The target is a GATA-type domain-containing protein from a Gemmatimonadota bacterium.

Target sequence: MTDALQLDNEKQLLKLYYAGAQIESPNGGFLIVLGIRPNEDGGAAGLLECSVSSLRYRFTIPKATRTERKKVKDVLDAGDDPDCPRHGPGTRLVRAGKNVVCNACGVAYGRA

Starting minibinder sequence: SKRRMIRLIRRQFRKYKRELKAYKRAQKKEEEGEDGEEDDERMQIIVVRYYTYKNQVKNMLRYAIRNLGLEDDPDFRRLRRRVERAMN

A model of the two together, with the target as the first chain:
């Protein structure tokens, strides 16, 4: 990945938090998600490609806050299935091994 | 263009099918009780990739219908049927 541009427009990156949304490219068209990879710190990073120009963008999403992780833990301890704290109802956390992660952006919220 | 969108959906659908196989294999391995810190990280990557492409294909189908008017295009309808069959 030698020529990927950094995408740090928070408004566009928040659309990764709203499953089903398209992310508009800065240069027209929309951004195709090539991949999202969890970071070691619990956040996520990924690569996007413009549908028109083929320019690539990289992004990062911050790890879950302590408050978000506690909220998720309380729901899990009650025996319920948590929604993503950032995306809200309609976006579930999914199990990935012993962790729960957002199915839209890949951020980890703790162990199940 | 309409043809470009159909081509892009096909591309992402092929990636989805590849990741679905990896996801199913990972689920079977977890049911067999294997664990470990490295396995947890690998599982997280597999799960995130699977949902990434699943969501992307669904979003592109919605965009094609709502913004490009492709709902009645014969090529798009065939593609949509294939995608929906694979996701169910």
């Amino acid at each position: 990945m030698t020529d990927a541009l950094q995408l740090d427009n928070e408004k566009q990156l928040l659309k990764l938090y709203y499953a089903g949304a398209q992310i508009e490219s800065p240069n027209g068209g929309f951004l195709i998600v090539l991949g999202i990879r969890p970071n070691e710190d619990g956040g996520a990073a990924g690569l996007l490609e413009c549908s028109v120009s083929s320019l690539r963008y990289r992004f990062t999403i911050p790890k879950a806050t302590r408050t978000e992780r506690k909220k998720v833990k309380d729901v899990l301890d009650a025996g319920d299935d948590p929604d993503c704290p950032r995306h809200g109802p309609g976006t579930r956390l999914v199990r990935a091994g012993k962790n729960v992660v957002c199915n839209a952006c890949g951020v980890a919220y703790g162990r199940a | 263009s309409k043809r470009r969108m159909i081509r892009l959906i096909r591309r992402q659908f092929r990636k989805y099918k590849r990741e679905l196989k990896a996801y199913k294999r990972a689920q079977k391995k977890e049911e067999e009780g294997e664990d470990g810190e490295e396995d947890d990280e690998r599982m997280q990557i597999i799960v995130v990739r699977y949902y990434t492409y699943k969501n992307q294909v669904k979003n592109m189908l919605r965009y094609a219908i709502r913004n490009l008017g492709l709902e009645d295009d014969p090529d798009f309808r065939r593609l949509r049927r294939r995608v929906e069959r694979a996701m169910n």

All structures and binding effects described here are computed predictions, and none has been measured.

Problem: Is the pair V48L and R66K predicted to be harmful or helpful to the complex?

Solution: Very helpful, and this mutant becomes the reference. On binder helix 2, Val48 rests against target Ile36, Pro38 and Gly106. The longer leucine gives up Pro38 but reaches target Ala44 and Ile61, apparently filling a hydrophobic pocket more fully. Binder residue 66 makes no lasting contact as either arginine or lysine. Among other shifts, binder Lys15 and Glu30 gain hydrogen bonds to the target backbone.

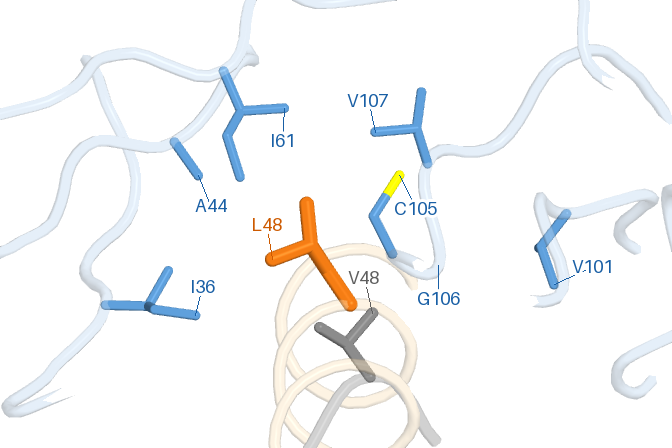
V48L, with the old side chain in gray, the new one in orange, and target residues including Ile36, Ala44 and Ile61 in blue. Dashes in these pictures mark polar contacts in a single prediction; only those that persist from model to model count as bonds in the text.

Problem: Give a verdict on E30D with I45T: is predicted binding tighter, looser or the same?

Solution: Looser. Glu30, on binder helix 1, lies against target Lys98, hydrogen-bonds to its backbone and forms a salt bridge with target Arg111. Aspartate keeps the charge but only grazes target Gly97, probably because it is one carbon shorter. Binder residue 45 meets target Pro38 either way, though the more polar threonine may share the blame.

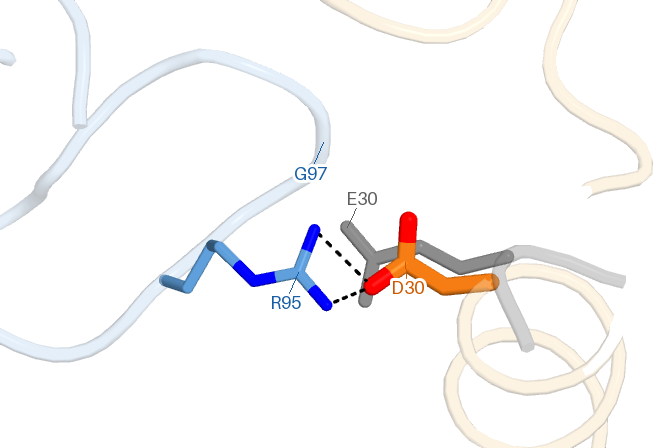
E30D near target Arg95 and Gly97, with the old binder laid onto the new pose.

Problem: Determine whether the L48V mutant retains, exceeds or falls short of the reference's predicted binding.

Solution: It falls short. Back as valine, binder residue 48 keeps target Ile36 and Gly106 but no longer reaches Ala44 or Ile61. Because the binder still carries Lys66, this reversal isolates the leucine and shows that it contributes to the earlier gain.

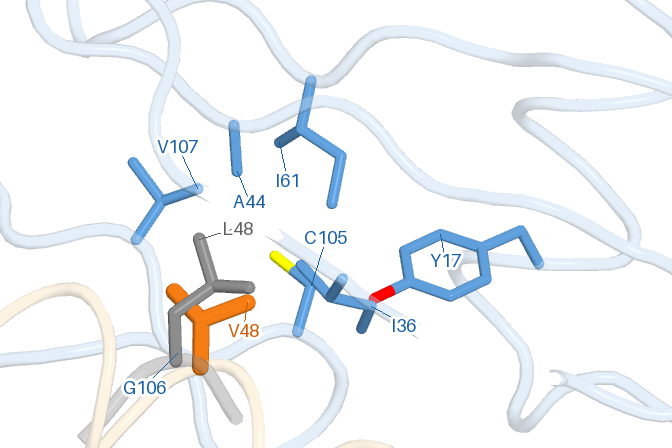
L48V among target residues including Ile36, Ala44, Ile61 and Gly106.

Problem: Would Q27M with E30S be expected to help or hurt the interaction?

Solution: Neither, really, so the reference stays. On binder helix 1, Met27 settles against target Ala96, where glutamine only brushes Gly97. Binder Ser30 gives up the hydrogen bond to target Lys98 and the salt bridge to Arg111. A nonpolar gain may offset a polar loss, but the two mutations are not tested separately.

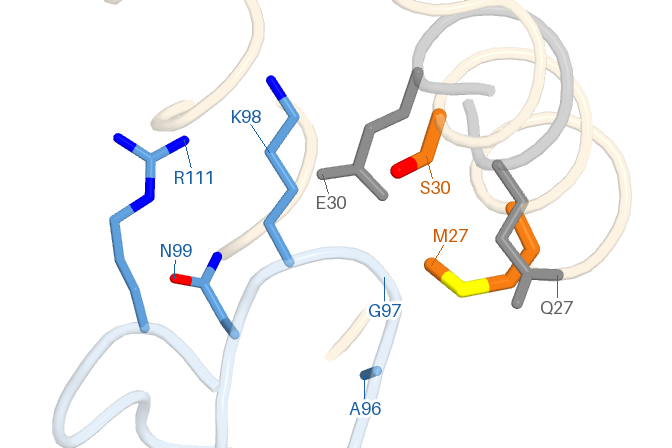
Q27M and E30S beside target Ala96, Gly97, Lys98 and Arg111.

Problem: Is the binder predicted to bind better with Y51Q and N59H?

Solution: No, worse. Tyr51, on binder helix 2, spreads over target Val94, Val101, Asn103 and Gly106, whereas glutamine keeps only the last two. Binder His59 gains contact with target Gln22. Taking an aromatic ring off two valines is the likelier cause of the loss, although the histidine cannot be ruled out.

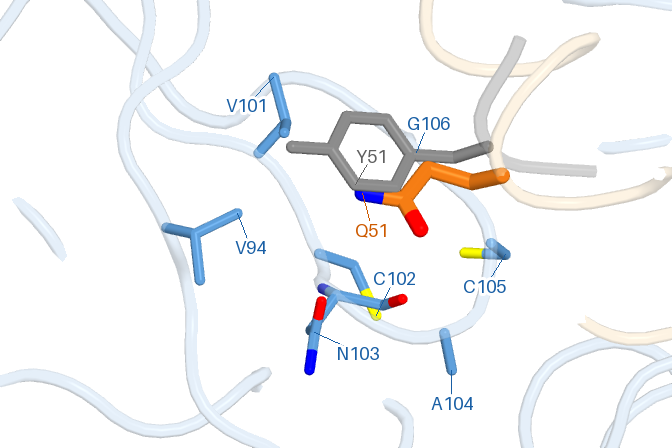
Y51Q with target Val94, Val101, Asn103 and Gly106.

Problem: True or false: N59T would cost the binder some of its predicted binding.

Solution: False; binding is retained, and the reference is unchanged. Asn59, on binder helix 2, only skims target Gly20, and threonine is similarly loose against Ala19 and Gly20. There seems to be little to lose in exchanging one small polar side chain for another here.

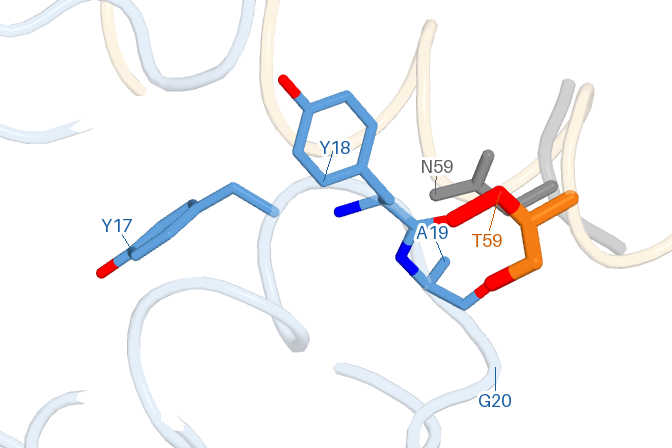
N59T near target Ala19 and Gly20.

Problem: Is N59R harmful or helpful to the modelled complex?

Solution: Neither; it is roughly neutral and is not kept. Arginine adds length and a positive charge at binder position 59, yet makes the same glancing contact with target Gly20. It finds no acidic partner, which may be why the charge brings nothing.

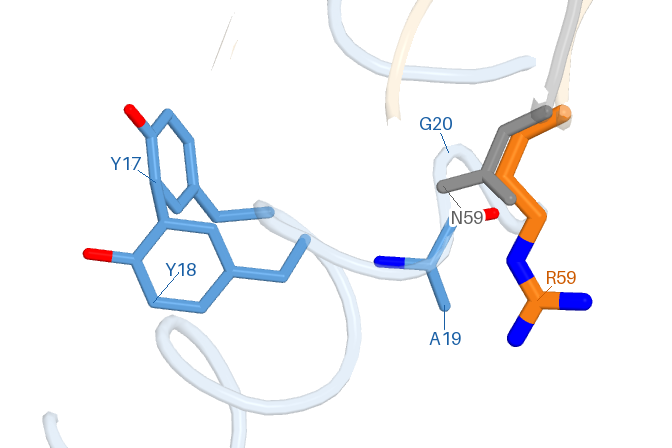
N59R alongside target Tyr17, Tyr18, Ala19 and Gly20.

Problem: Give a verdict on Q12W with N67R: tighter, looser or the same computed binding?

Solution: Much looser. Gln12, on binder helix 1, touches target Ile32 and hydrogen-bonds to the backbone of Val33. Tryptophan lies against target Ile32 and Leu34 but lacks that bond. Binder residue 67, previously free of the target, gains a salt bridge with target Glu24. The whole binder shifts, and its Lys15, Tyr23 and Glu30 lose contacts while its Asp40 and Met43 gain some. The bulky ring may force this move, but either mutation could contribute.

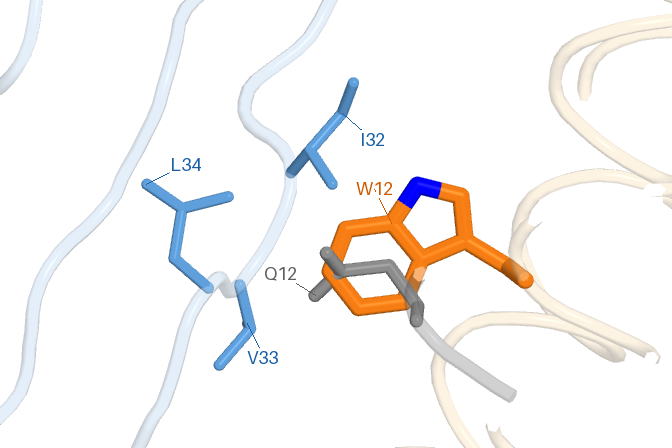
Q12W against target Ile32, Val33 and Leu34.

Problem: Determine whether the Q56N mutant is predicted to retain, exceed or fall short of the reference's binding.

Solution: It falls far short. Gln56, on binder helix 2, hydrogen-bonds to the backbone of both Leu31 and Val33 in a target strand. Asparagine offers the same amide on a shorter arm and keeps only the Val33 bond. Neighbouring binder Asn55 also loses its bond to the backbone of target Ala104. The amide appears to need glutamine's full reach to hold the strand at two points.

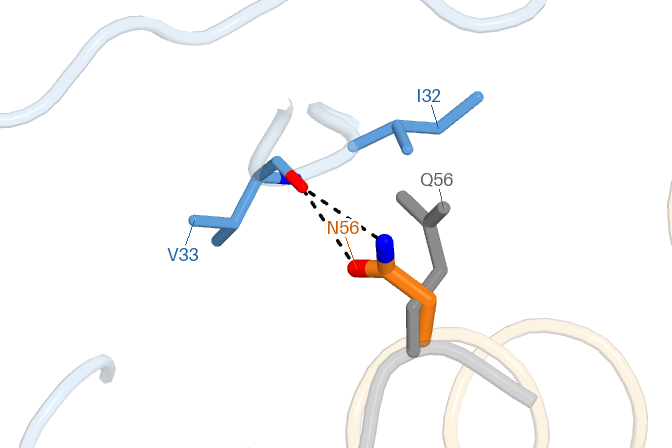
Q56N by target Ile32 and Val33, with the old binder laid onto the new pose.

Problem: Would R11K help or hurt the predicted interaction?

Solution: Neither, and the reference stands. Arg11, on binder helix 1, has only a faint contact with target Ile32, and lysine has no consistent one. A swap that preserves charge at the fringe of the interface plausibly changes little.

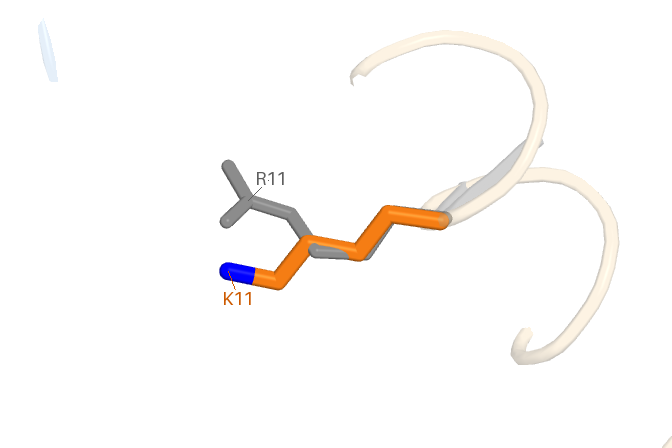
R11K, with no target residue near enough to be drawn.

Problem: Do L48Y and Y53H together give better predicted binding?

Solution: No, far worse. Binder Tyr48 still meets target Ala44, Ile61 and Gly106, but trades Ile36 for Val107. Further along helix 2, binder Tyr53 sits against target Val33, which histidine hardly reaches. A pocket that suits leucine may be a poor home for a larger ring with a polar tip, though the weakened contact at position 53 could matter as well.

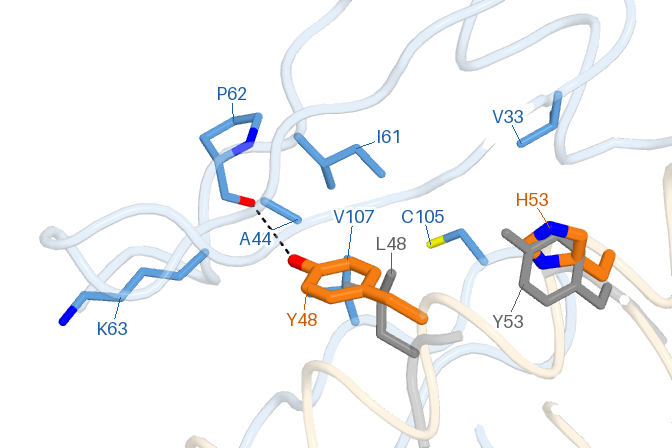
L48Y and Y53H with target Val33, Ala44, Ile61 and Val107.

Problem: True or false: M5F is expected to cost the binder some of its binding.

Solution: False; it gains predicted binding, and this mutant becomes the reference. Near the start of binder helix 1, Met5 contacts target Phe30. Phenylalanine keeps that contact and adds target Ser51, and its rigid ring probably fits well against an aromatic neighbour. Binder Arg4 also gains a salt bridge with target Glu49, and binder Met60 comes to rest on target Ile32.

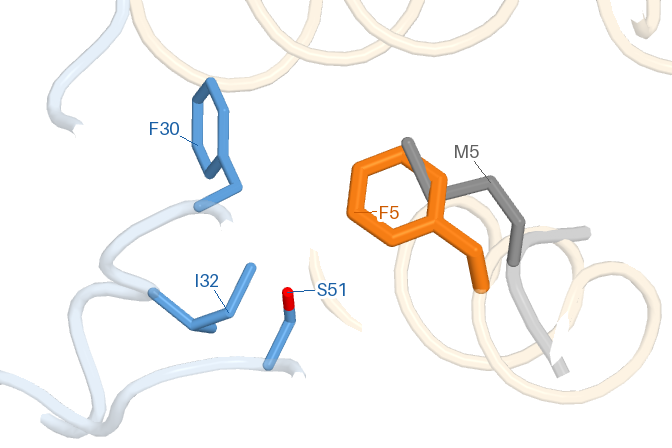
M5F next to target Phe30, Ile32 and Ser51.

Problem: Is Y23F with Q56M computed to be harmful or helpful to the complex?

Solution: Harmful. Binder residue 23 touches target Ala96 with or without its hydroxyl. Binder Met56 lies along target Phe30, Ile32 and Val33, but cannot make glutamine's two backbone hydrogen bonds. Binder Asn59 does gain a bond to target Ala21. Read alongside Q56N, the result suggests that position 56 needs the amide as well as the length, although Y23F is not tested alone.

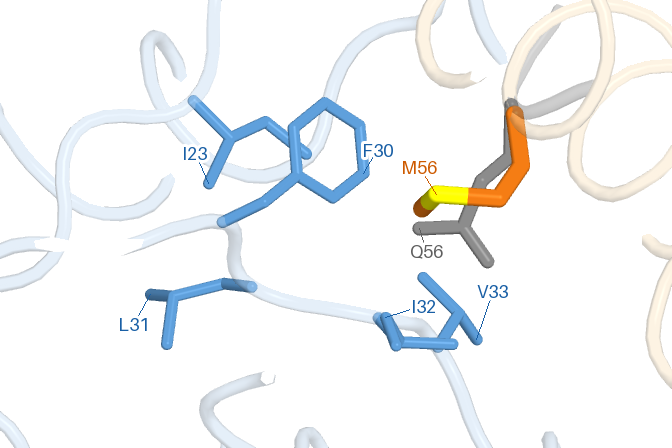
Q56M along target Phe30, Leu31, Ile32 and Val33.

Problem: Give a verdict on Q44V: does predicted binding tighten, loosen or stay the same?

Solution: It loosens. Gln44, on binder helix 2, leans on target Ala108, while valine meets Val101 instead. Far along the chain, binder Arg4 loses its salt bridge with target Glu49. Valine's lower preference for helices might play a part, but the local contacts do not clearly explain the loss.

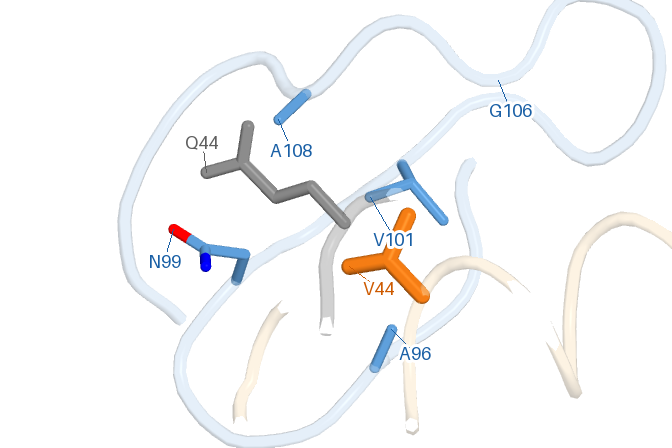
Q44V near target Val101 and Ala108.

Problem: Determine whether the mutant with D40E and I45V retains, exceeds or falls short of the reference's modelled binding.

Solution: It retains it, and neither mutation is carried forward. On binder helix 2, either acid at position 40 pairs with target Arg111, and either branched hydrophobic residue at 45 touches target Pro38. Both sites seem to tolerate a one-carbon change that preserves their chemistry.

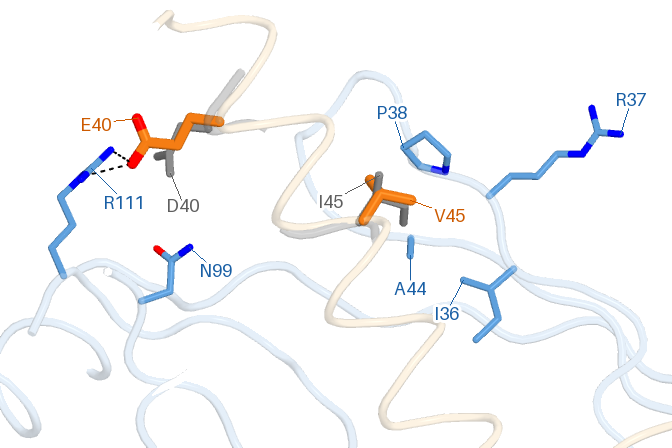
D40E and I45V with target residues including Pro38 and Arg111.

Problem: Would R4K with V47S be predicted to help or hurt the interaction?

Solution: Neither, really, so the reference holds. Binder Arg4 forms a salt bridge with target Glu49 and a hydrogen bond to the backbone of Ser51, and lysine loses both. Binder Ser47 replaces valine's packing against target Ala96 and Val101 with a hydrogen bond to the backbone of Gly106. That bond may compensate in part, but the contacts do not fully account for the even result.

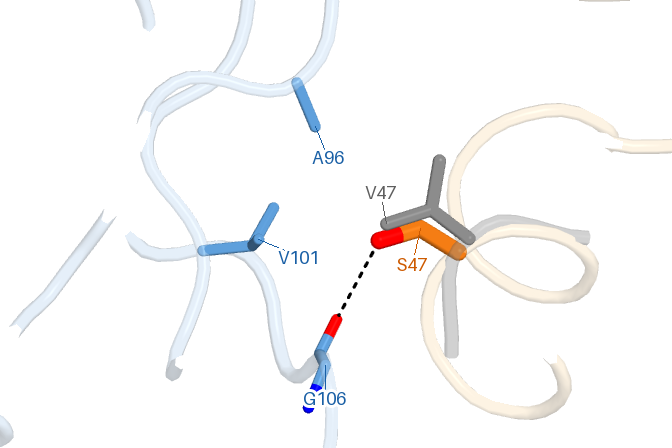
V47S beside target Ala96, Val101 and Gly106.

Problem: With Phe5 now in the binder, does N59R improve predicted binding?

Solution: No, it is about the same, and the mutation is not kept. In this reference, binder Asn59 hydrogen-bonds to the backbone of target Gly20 and touches Phe30. Arginine lies against both without the bond, again suggesting a tolerant position.

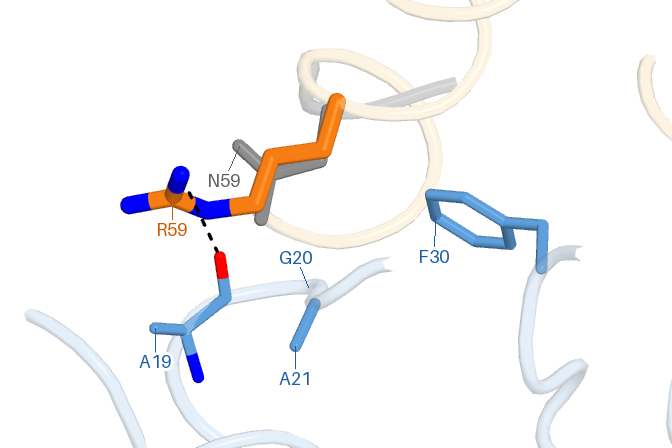
N59R near target Gly20 and Phe30.

The best design overall is the M5F mutant, which also carries V48L and R66K. It is predicted to bind far better than the starting design, with a confidently modelled interface.

Final sequence: SKRRFIRLIRRQFRKYKRELKAYKRAQKKEEEGEDGEEDDERMQIIVLRYYTYKNQVKNMLRYAIKNLGLEDDPDFRRLRRRVERAMN

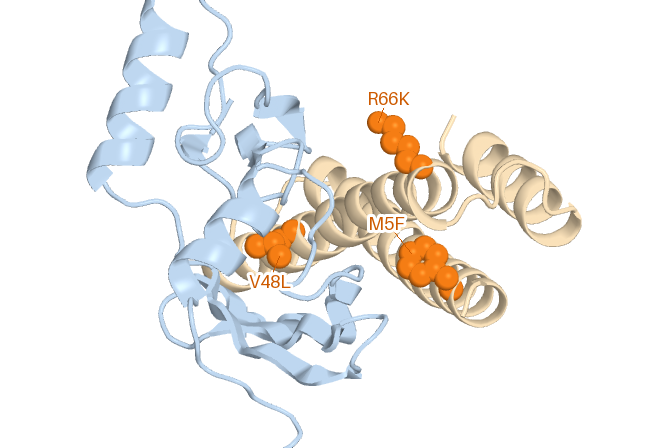
The final complex, with the target in pale blue, the binder in pale orange and the side chains changed by M5F, V48L and R66K as orange spheres.

The predictions favor a binder that covers this target's hydrophobic patches while hydrogen-bonding to its strand backbone. The clearest preferences are leucine at binder position 48, reaching target Ala44 and Ile61; phenylalanine at 5, against target Phe30; and glutamine at 56, bonding to target Leu31 and Val33. Glutamine also fares better than valine at 44. Double mutants suggest, less firmly, keeping binder Gln12 for its backbone bond and Tyr51 and Tyr53 for their packing against target valines.

Binder positions 11 and 59 accept the single mutations tried, and 40 and 45 accept a conservative pair. The predictions argue against shortening residue 48 or 56 and, more tentatively, against removing the amide at 56 or placing a bulky aromatic ring at 12 or 48.